This section follows a nanobody designed to bind the HicB family antitoxin from a Saprospiraceae bacterium, the antitoxin half of a type II toxin-antitoxin system. Each verdict, like each structure behind it, is a computed view of the interface and not a laboratory measurement, so whether any of these designs really binds is unknown.

Target, HicB family antitoxin: MVSQSDEILFTAHIKFDKASEMYYGYLPNLPAAQTFALNLDELYKNLNEVLNLCLEELSAEEISNAQSHFIGTALLRVKK

Starting nanobody: EVQLVESGGGLVQAGGSLRLSCVASGIIVENDPLAWYRQPPGNERDWVATIYRGGTKYADSVKGRFTVSRDNAKNTLYLQMNSLEPEDTATYYCWDRFTEIWGQGTLVTVSS

This is the structural model for those sequences.
């Protein structure tokens, strides 16, 4: 089966910056892609803009290496 | 290695103006978010302003009097301070949140 997605995925880490009362975000796999915003919708927009700027400076290999391979979380049970 | 070096501080009378500079190395000032903080004598550091993709936000106490700008050719962040008040007396720092690097600071003293 051929993949239907031509999207590449990046994970963003988001924090609330108490001092400025703004949202701060960055991409752990591409730390140069970081920014602030007044709200989460604006943060998402700003991160996408900065990400696209960073991607313009990257080779295809660098982009492949910066992609997120996160696929989920799970709970594991261990008997004591 | 990331370094931030502030300069331009000094003694100024109330109502006066000063321009502070933060020369960066190890980061690129152009579109990276950077902040100004200040530490009044005997007090904690207070946030002053943050420049980021999309704008600049200022603390209420400095809105309309302080302006942040960049000179990308010199990799330098500026803080233009107008209508200075004695309460603006502090050591001023620029700061990069991601690396958590501070500069050495530059002292601004505003006399009445």

Residue numbers run sequentially along each chain as shown. The nanobody sits across the target's strands and the edge of a helix. In its first binding loop, Pro33 rests against the target's Gln34 and Phe36. In the second, Thr50 and Tyr52 cover Met22 and Phe36, with Tyr52 also reaching Ala37. Arg53 pairs its charge with Glu49 on the target helix, while its backbone hydrogen-bonds to Asn46. Lys57 hydrogen-bonds to the backbone of Ser20 and lies over Met22 and Leu38. In the third loop, Arg97 forms a salt bridge with Asp17 and lies along Tyr24 and Phe36, and Phe98 meets Tyr26, Pro31 and Gln34. Trp47, a framework residue, covers Ala19 and Ser20. This design is the first baseline.

## Round 1: Arg53→Tyr, Lys57→Asn, Phe98→Leu

Computed for Arg53→Tyr, Lys57→Asn and Phe98→Leu together: tighter binding to the target. The trio becomes the baseline. Tyr53 gives up the salt bridge but hydrogen-bonds to Glu49 and spreads over the target's Asn46, Glu49, Val50 and Leu53, and its backbone now bonds to both Thr35 and Asn46. The other two swaps shed contacts: Asn57 keeps only Met22, and Leu98 loses Tyr26. The gain may therefore come from the aromatic ring at 53, which suits a helix surface that is part polar and part greasy, but the three swaps are not separated.

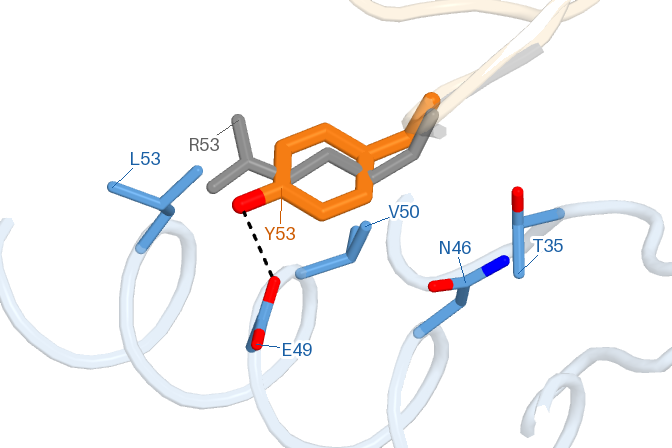
Arg53→Tyr beside the target's Thr35, Asn46, Glu49, Val50 and Leu53, with the old side chain in gray, the new one in orange and the target in blue. Here and below, any dashes link polar atoms that lie close in one sampled model; the text counts only contacts that most of the models share.

## Round 2: Arg97→Tyr

Predicted binding of the target by this binder after Arg97→Tyr deteriorates, so the baseline stays. Arg97 bridges to the target's Asp17 and lies along Tyr24 and Phe36, although Lys15, which is also positive, is close by. Tyr97 keeps both aromatic neighbors but has no charge to offer Asp17, the likeliest reason for the loss. Contacts also disappear elsewhere: the binder's Tyr37 leaves Ala19, Thr50 leaves Phe36, and the backbone of Tyr53 loses Thr35.

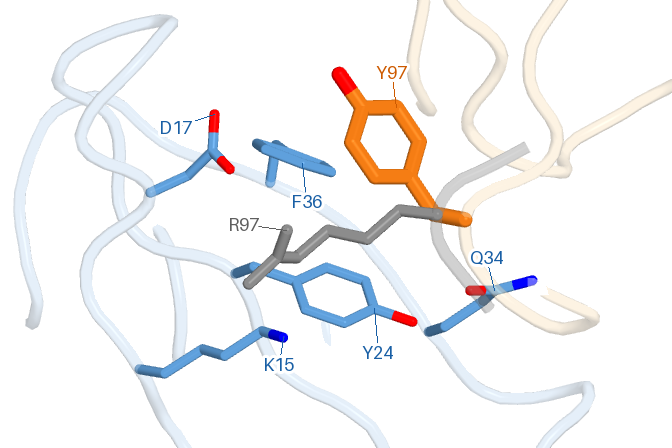
Arg97→Tyr, shown with the target's Lys15, Asp17, Tyr24, Gln34 and Phe36.

## Round 3: Tyr53→Trp, Asn57→Asp, Leu98→His

The combination of Tyr53→Trp, Asn57→Asp and Leu98→His appears strongly detrimental to binding in the prediction, and the baseline is kept. The model cannot place the new side chains reliably, so only the old contacts can be discussed. Tyr53 covers the helix and hydrogen-bonds to Glu49, Asn57 touches Met22, and Leu98 lies against Pro31 and Gln34. Trp is bulkier than Tyr and lacks its hydroxyl, which may matter beside Glu49, but the damage cannot be assigned to any one swap.

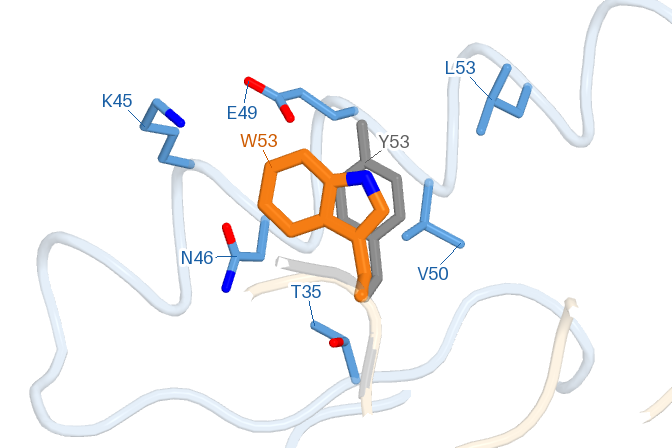
Tyr53→Trp, with the variant laid onto the earlier design's pose, near the target's Thr35, Lys45, Asn46, Glu49, Val50 and Leu53.

## Round 4: Tyr53→Lys

Computed for Tyr53→Lys: much weaker binding to the target. The baseline is unchanged. This swap is made alone, so the large loss belongs to position 53. Lys might seem a reasonable partner for the acidic Glu49, yet the model finds no dependable position for it. A likely reason is that a flexible, charged chain is a poor substitute for an aromatic ring that covers Val50 and Leu53 while hydrogen-bonding to Glu49.

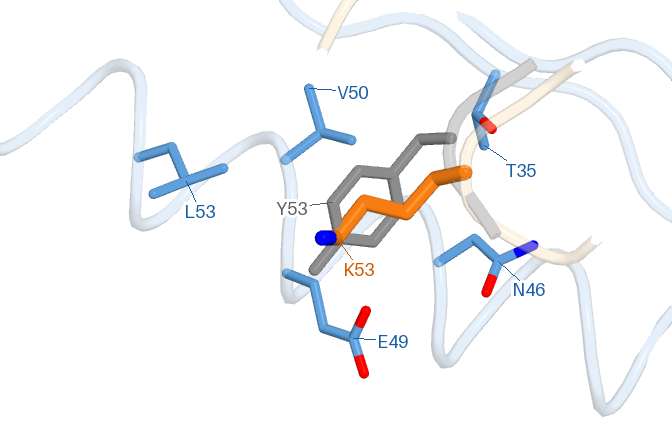
Tyr53→Lys, shown with the target's Thr35, Asn46, Glu49, Val50 and Leu53.

## Round 5: Pro33→Trp

Predicted binding of the target by this binder after Pro33→Trp deteriorates sharply, and the swap is dropped. In the baseline, Pro33 is a compact residue resting against the target's Gln34 and Phe36. Trp could in principle stack on Phe36, but its placement is not trustworthy in the model. The simplest inference is one of size: the space that holds Pro may not admit so large a side chain.

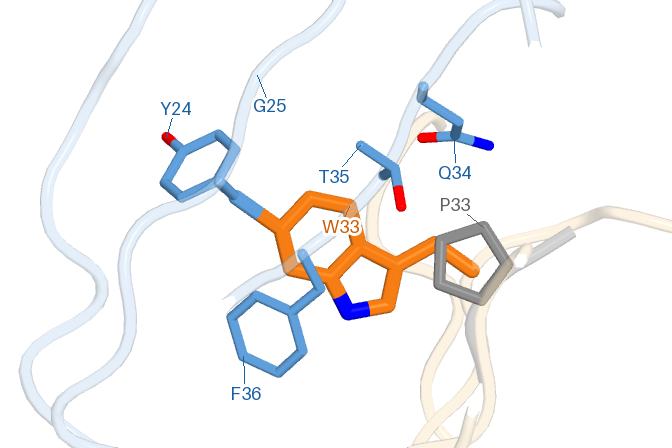
Pro33→Trp, shown with the target's Tyr24, Gly25, Gln34, Thr35 and Phe36.

## Round 6: Tyr53→Phe, Arg97→Gln, Leu98→Val

Tyr53→Phe, Arg97→Gln and Leu98→Val, taken together, appear highly detrimental to binding by the model's estimate. The baseline stands. Phe53 still covers Asn46, Glu49, Val50 and Leu53, but it loses the hydrogen bond to Glu49 and the backbone bond to Thr35. Gln97 touches only Phe36, without the salt bridge to Asp17, and Val98 keeps Gln34 but not Pro31. Tyr37 and Thr50 also lose their contacts with Ala19 and Phe36, while Pro33 gains Thr35. Lost polar and charged partners probably contribute, in shares that cannot be separated.

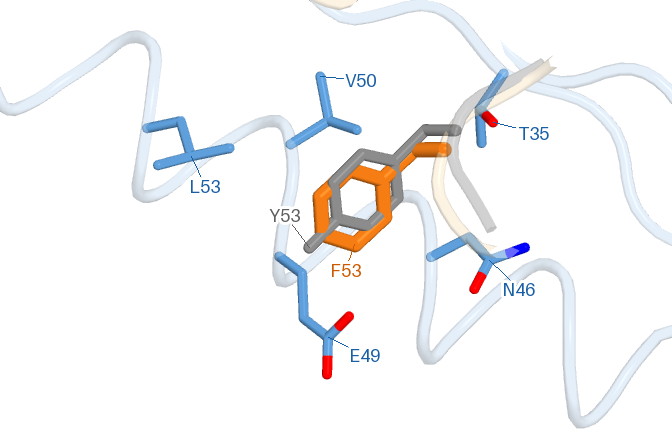
Tyr53→Phe, shown with the target's Thr35, Asn46, Glu49, Val50 and Leu53.

## Round 7: Tyr52→Trp, Tyr53→Lys, Leu98→Asn

Computed for Tyr52→Trp, Tyr53→Lys and Leu98→Asn together: far weaker binding to the target. Nothing is carried forward. The baseline's Tyr52 covers Met22, Phe36 and Ala37, and Leu98 rests on Pro31 and Gln34; none of the three replacements is placed with confidence. Tyr53→Lys alone already gives a large predicted loss in round 4, so it may account for much of this one. What the swaps at 52 and 98 add remains unknown.

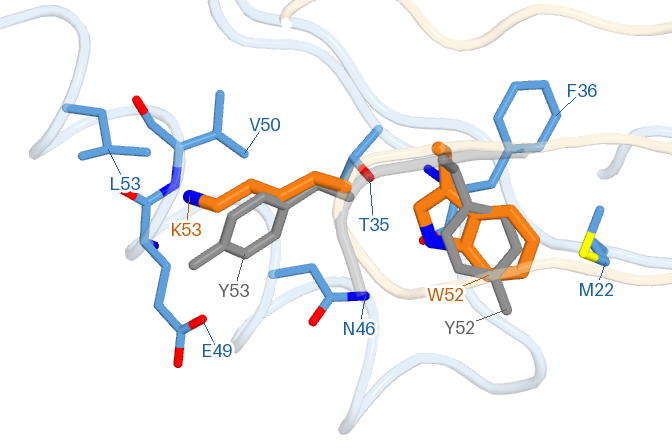
Tyr52→Trp and Tyr53→Lys, with the variant laid onto the earlier design's pose, near the target's Met22, Thr35, Phe36, Asn46, Glu49, Val50 and Leu53.

## Round 8: Asp32→Tyr

Predicted binding of the target by this binder after Asp32→Tyr improves, and the new design becomes the baseline. Asp32, in the first loop, makes only marginal contact with the target's Ala32 and Gln34. Tyr32 forms a hydrogen bond to Gln34. The swap is made alone, so the gain is its own. A plausible reading is that a larger side chain, polar at its tip but uncharged, suits the neutral, polar Gln34 better than a short acid does.

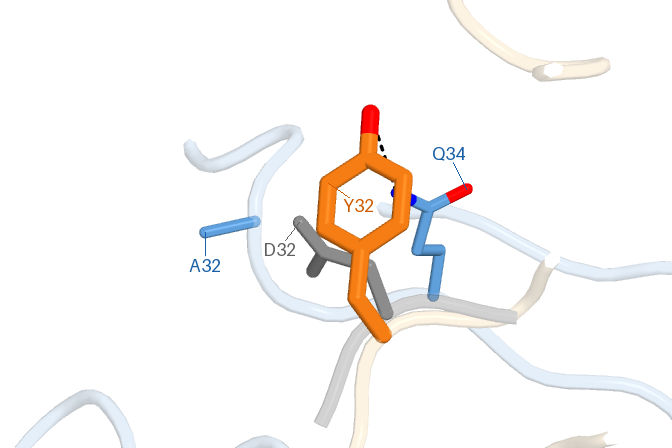
Asp32→Tyr, shown with the target's Ala32 and Gln34.

## Round 9: Tyr32→Asn

Tyr32→Asn appears detrimental to binding in the prediction, and Tyr32 stays in the baseline. The listed contact does not change: Asn32, like Tyr32, hydrogen-bonds to the target's Gln34. The contacts therefore do not explain the loss. Asn is smaller and has no aromatic ring, so it may simply bury less surface, but that is only an inference.

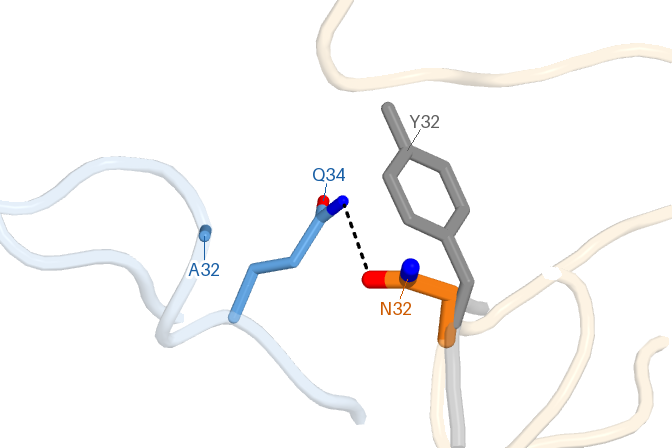
Tyr32→Asn, shown with the target's Ala32 and Gln34.

## Round 10: Tyr32→Phe, Tyr53→Phe, Asn57→Asp

Computed for Tyr32→Phe, Tyr53→Phe and Asn57→Asp together: much weaker binding to the target. The baseline is retained. The new side chains have no reliable placement. In the baseline, Tyr32 hydrogen-bonds to Gln34, Tyr53 hydrogen-bonds to Glu49 as it covers the helix, and Asn57 touches Met22. Both Tyr→Phe swaps keep the ring and remove the hydroxyl, so lost hydrogen bonding is a reasonable suspect, though Asp57 may also play a part.

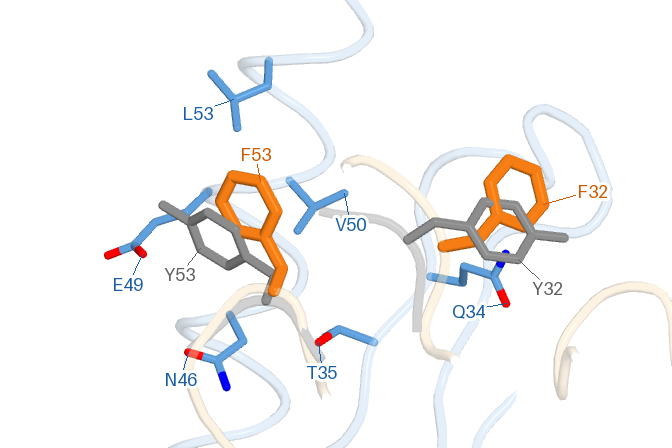
Tyr53→Phe and Tyr32→Phe, with the variant laid onto the earlier design's pose, near the target's Gln34, Thr35, Asn46, Glu49, Val50 and Leu53.

## Round 11: Tyr32→Asn, Asn57→Gln, Arg97→Ile

Predicted binding of the target by this binder after Tyr32→Asn, Asn57→Gln and Arg97→Ile deteriorates severely, leaving the baseline as it is. Again the model gives no firm position for the new residues. Ile97 cannot replace the charge that Arg97 offers Asp17, and Asn32 is already predicted to cost binding by itself in round 9. Either could contribute. The effect of Gln57, where Asn57 touches Met22, cannot be isolated.

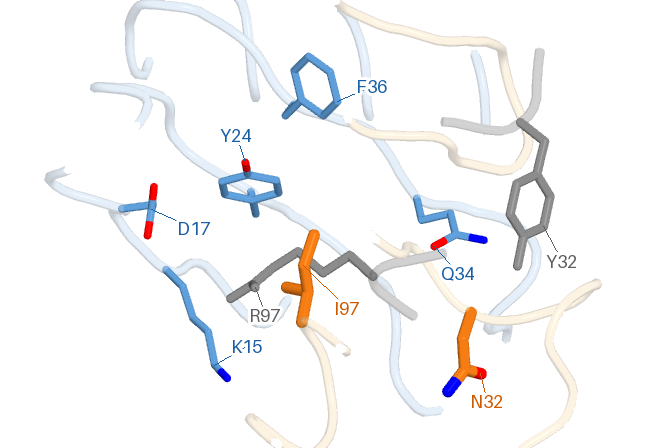
Arg97→Ile and Tyr32→Asn, shown with the target's Lys15, Asp17, Tyr24, Gln34 and Phe36.

## Round 12: Tyr53→Lys

Tyr53→Lys, now tried beside Tyr32, appears strongly detrimental to binding by computation, and Tyr53 remains in the baseline. This time the side chain can be followed. Lys53 still lies against the target's Val50 and Leu53, but it loses Asn46 and Glu49, along with the backbone hydrogen bonds to Thr35 and Asn46. It makes no salt bridge with Glu49. The likely cost is the polar half of what Tyr53 provides.

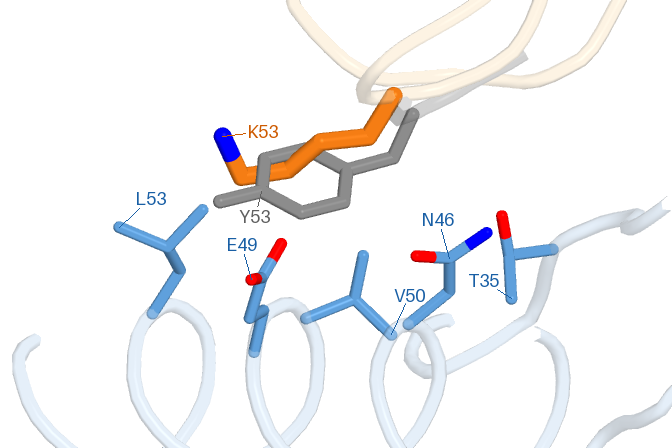
Tyr53→Lys in the design carrying Tyr32, shown with the target's Thr35, Asn46, Glu49, Val50 and Leu53.

## Round 13: Tyr52→His

Computed for Tyr52→His: essentially unaltered binding to the target. With no clear gain, the baseline keeps Tyr52, which here covers Met22 and Phe36. His52 stays on Phe36 and adds a side-chain hydrogen bond to that residue's backbone, but it leaves Met22, and the backbone of Tyr53 loses its bond to Thr35. The new polar contact may roughly pay for the lost ones.

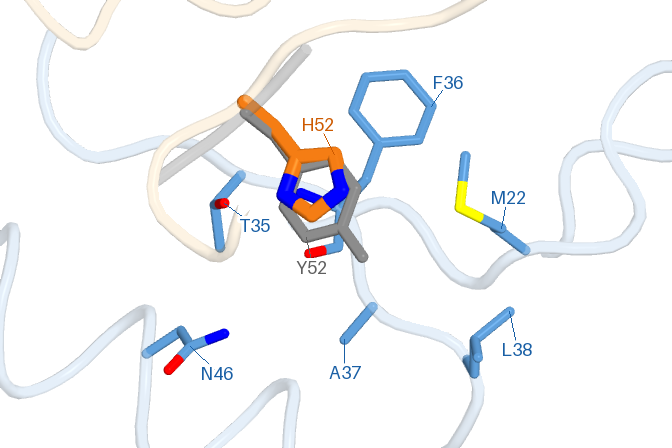
Tyr52→His, shown with the target's Met22, Thr35, Phe36, Ala37, Leu38 and Asn46.

## Round 14: Asn31→Tyr, Tyr53→Thr, Leu98→Ala

Predicted binding of the target by this binder after Asn31→Tyr, Tyr53→Thr and Leu98→Ala deteriorates greatly, and the baseline holds. Tyr31 rests on the target's Leu53, which Asn31 only grazes, and Tyr32 now lies against Gln34. Against these gains, Thr53 keeps both backbone hydrogen bonds but loses the side-chain bond to Glu49 and its cover over Asn46 and Leu53. Ala98 has only slight contact with Tyr24 and Gln34, where Leu98 meets Tyr26, Pro31 and Gln34. Two smaller side chains probably leave too much uncovered, in proportions unknown.

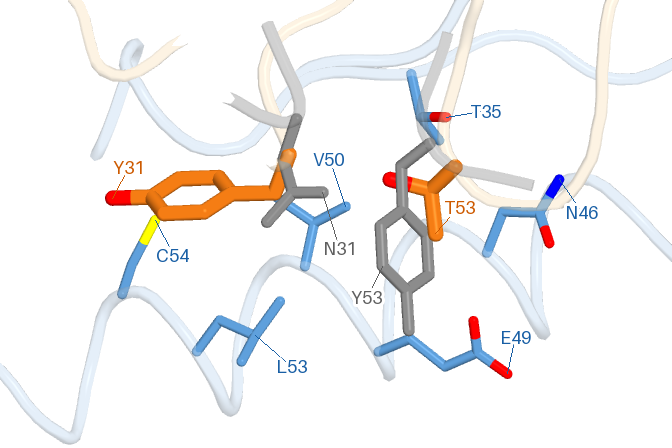
Tyr53→Thr and Asn31→Tyr, shown with the target's Thr35, Asn46, Glu49, Val50, Leu53 and Cys54.

## Round 15: Tyr52→Leu, Tyr53→Phe, Leu98→Ile

The set Tyr52→Leu, Tyr53→Phe and Leu98→Ile appears severely detrimental to binding in the model, and the baseline does not move. All three replacements are greasy, and none has a dependable placement. Before the change, Tyr52 covers Met22 and Phe36, Tyr53 holds the helix, and Leu98 sits among Tyr26, Pro31 and Gln34. The loss of Tyr53's hydroxyl next to Glu49 may matter, but the set does not show which swap does the harm.

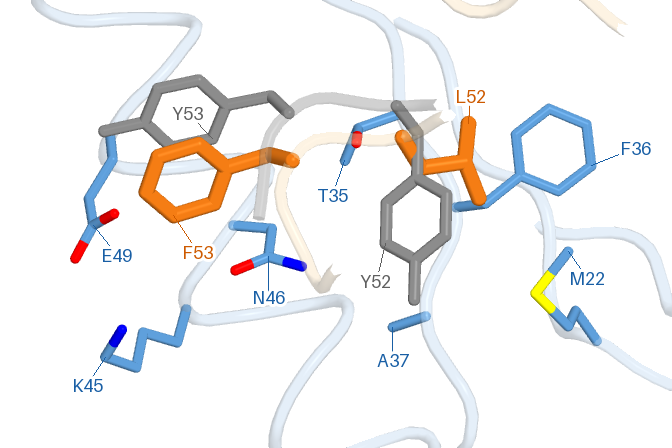
Tyr53→Phe and Tyr52→Leu, with the variant laid onto the earlier design's pose, near the target's Met22, Thr35, Phe36, Ala37, Lys45, Asn46 and Glu49.

## Round 16: Pro33→Ser

Computed for Pro33→Ser: binding to the target stays about level. The baseline keeps Pro33. Ser33 hydrogen-bonds to Gln34 through both backbone and side chain and still touches Phe36. Tyr32 also comes to rest on Gln34, and Arg97 on Asp17, while Leu98 loses Gln34. The added contacts bring no clear predicted gain, and the contact list does not say why. Ser is at least small, like Pro, and appears to be tolerated here.

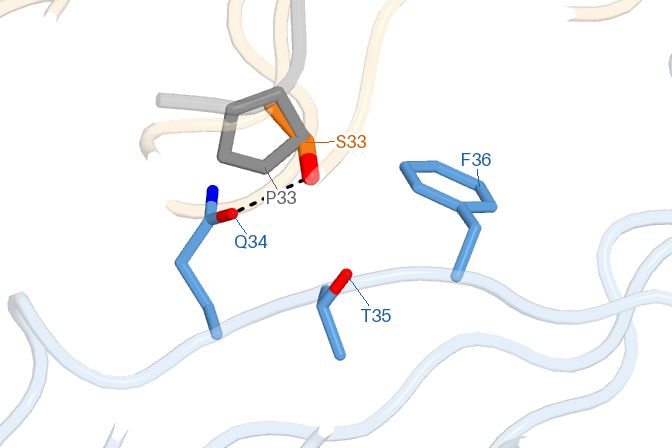
Pro33→Ser, shown with the target's Gln34, Thr35 and Phe36.

## The final design

The best design is the one reached in round 8. It differs from the start by Asp32→Tyr, Arg53→Tyr, Lys57→Asn and Phe98→Leu, and is predicted to bind far better than the start, with moderate confidence in its interface.

Final nanobody: EVQLVESGGGLVQAGGSLRLSCVASGIIVENYPLAWYRQPPGNERDWVATIYYGGTNYADSVKGRFTVSRDNAKNTLYLQMNSLEPEDTATYYCWDRLTEIWGQGTLVTVSS

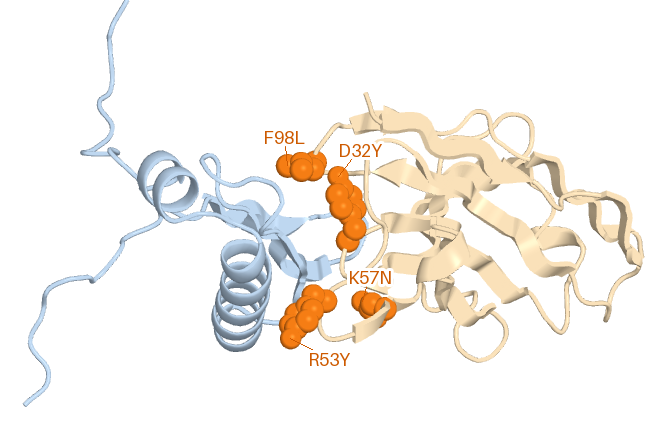
The whole final complex, with the target in pale blue, the binder in pale orange and the side chains that differ from the start as orange spheres.

## What this target wants from a binder

The predictions favor Tyr at position 53, where one side chain covers the target's Asn46, Val50 and Leu53 and hydrogen-bonds to Glu49. Lys fails there twice on its own; Phe, Trp and Thr fail only in company, so their individual costs are uncertain. At 97 they favor Arg, whose positive charge meets Asp17 beside Tyr24 and Phe36. Tyr alone is worse, and Gln and Ile appear only in failing sets.

At 32, a Tyr that reaches Gln34 is preferred to Asp or Asn. Position 33 seems to need a small residue: Pro and Ser are nearly equal, and Trp is strongly disfavored. Position 52 accepts Tyr or His against Phe36, while Trp and Leu are untested alone. Leu98 serves well against Tyr26, Pro31 and Gln34, and Asn57 against Met22, but no swap at either position is tested singly, so both preferences are provisional. Thr50 and Trp47 are never varied.

Overall, the predictions favor aromatic side chains with a polar tip over the helix and Gln34, and a positive charge for Asp17. They advise against trading Tyr53 for a flexible charge, removing the charge at 97, or forcing bulk into position 33.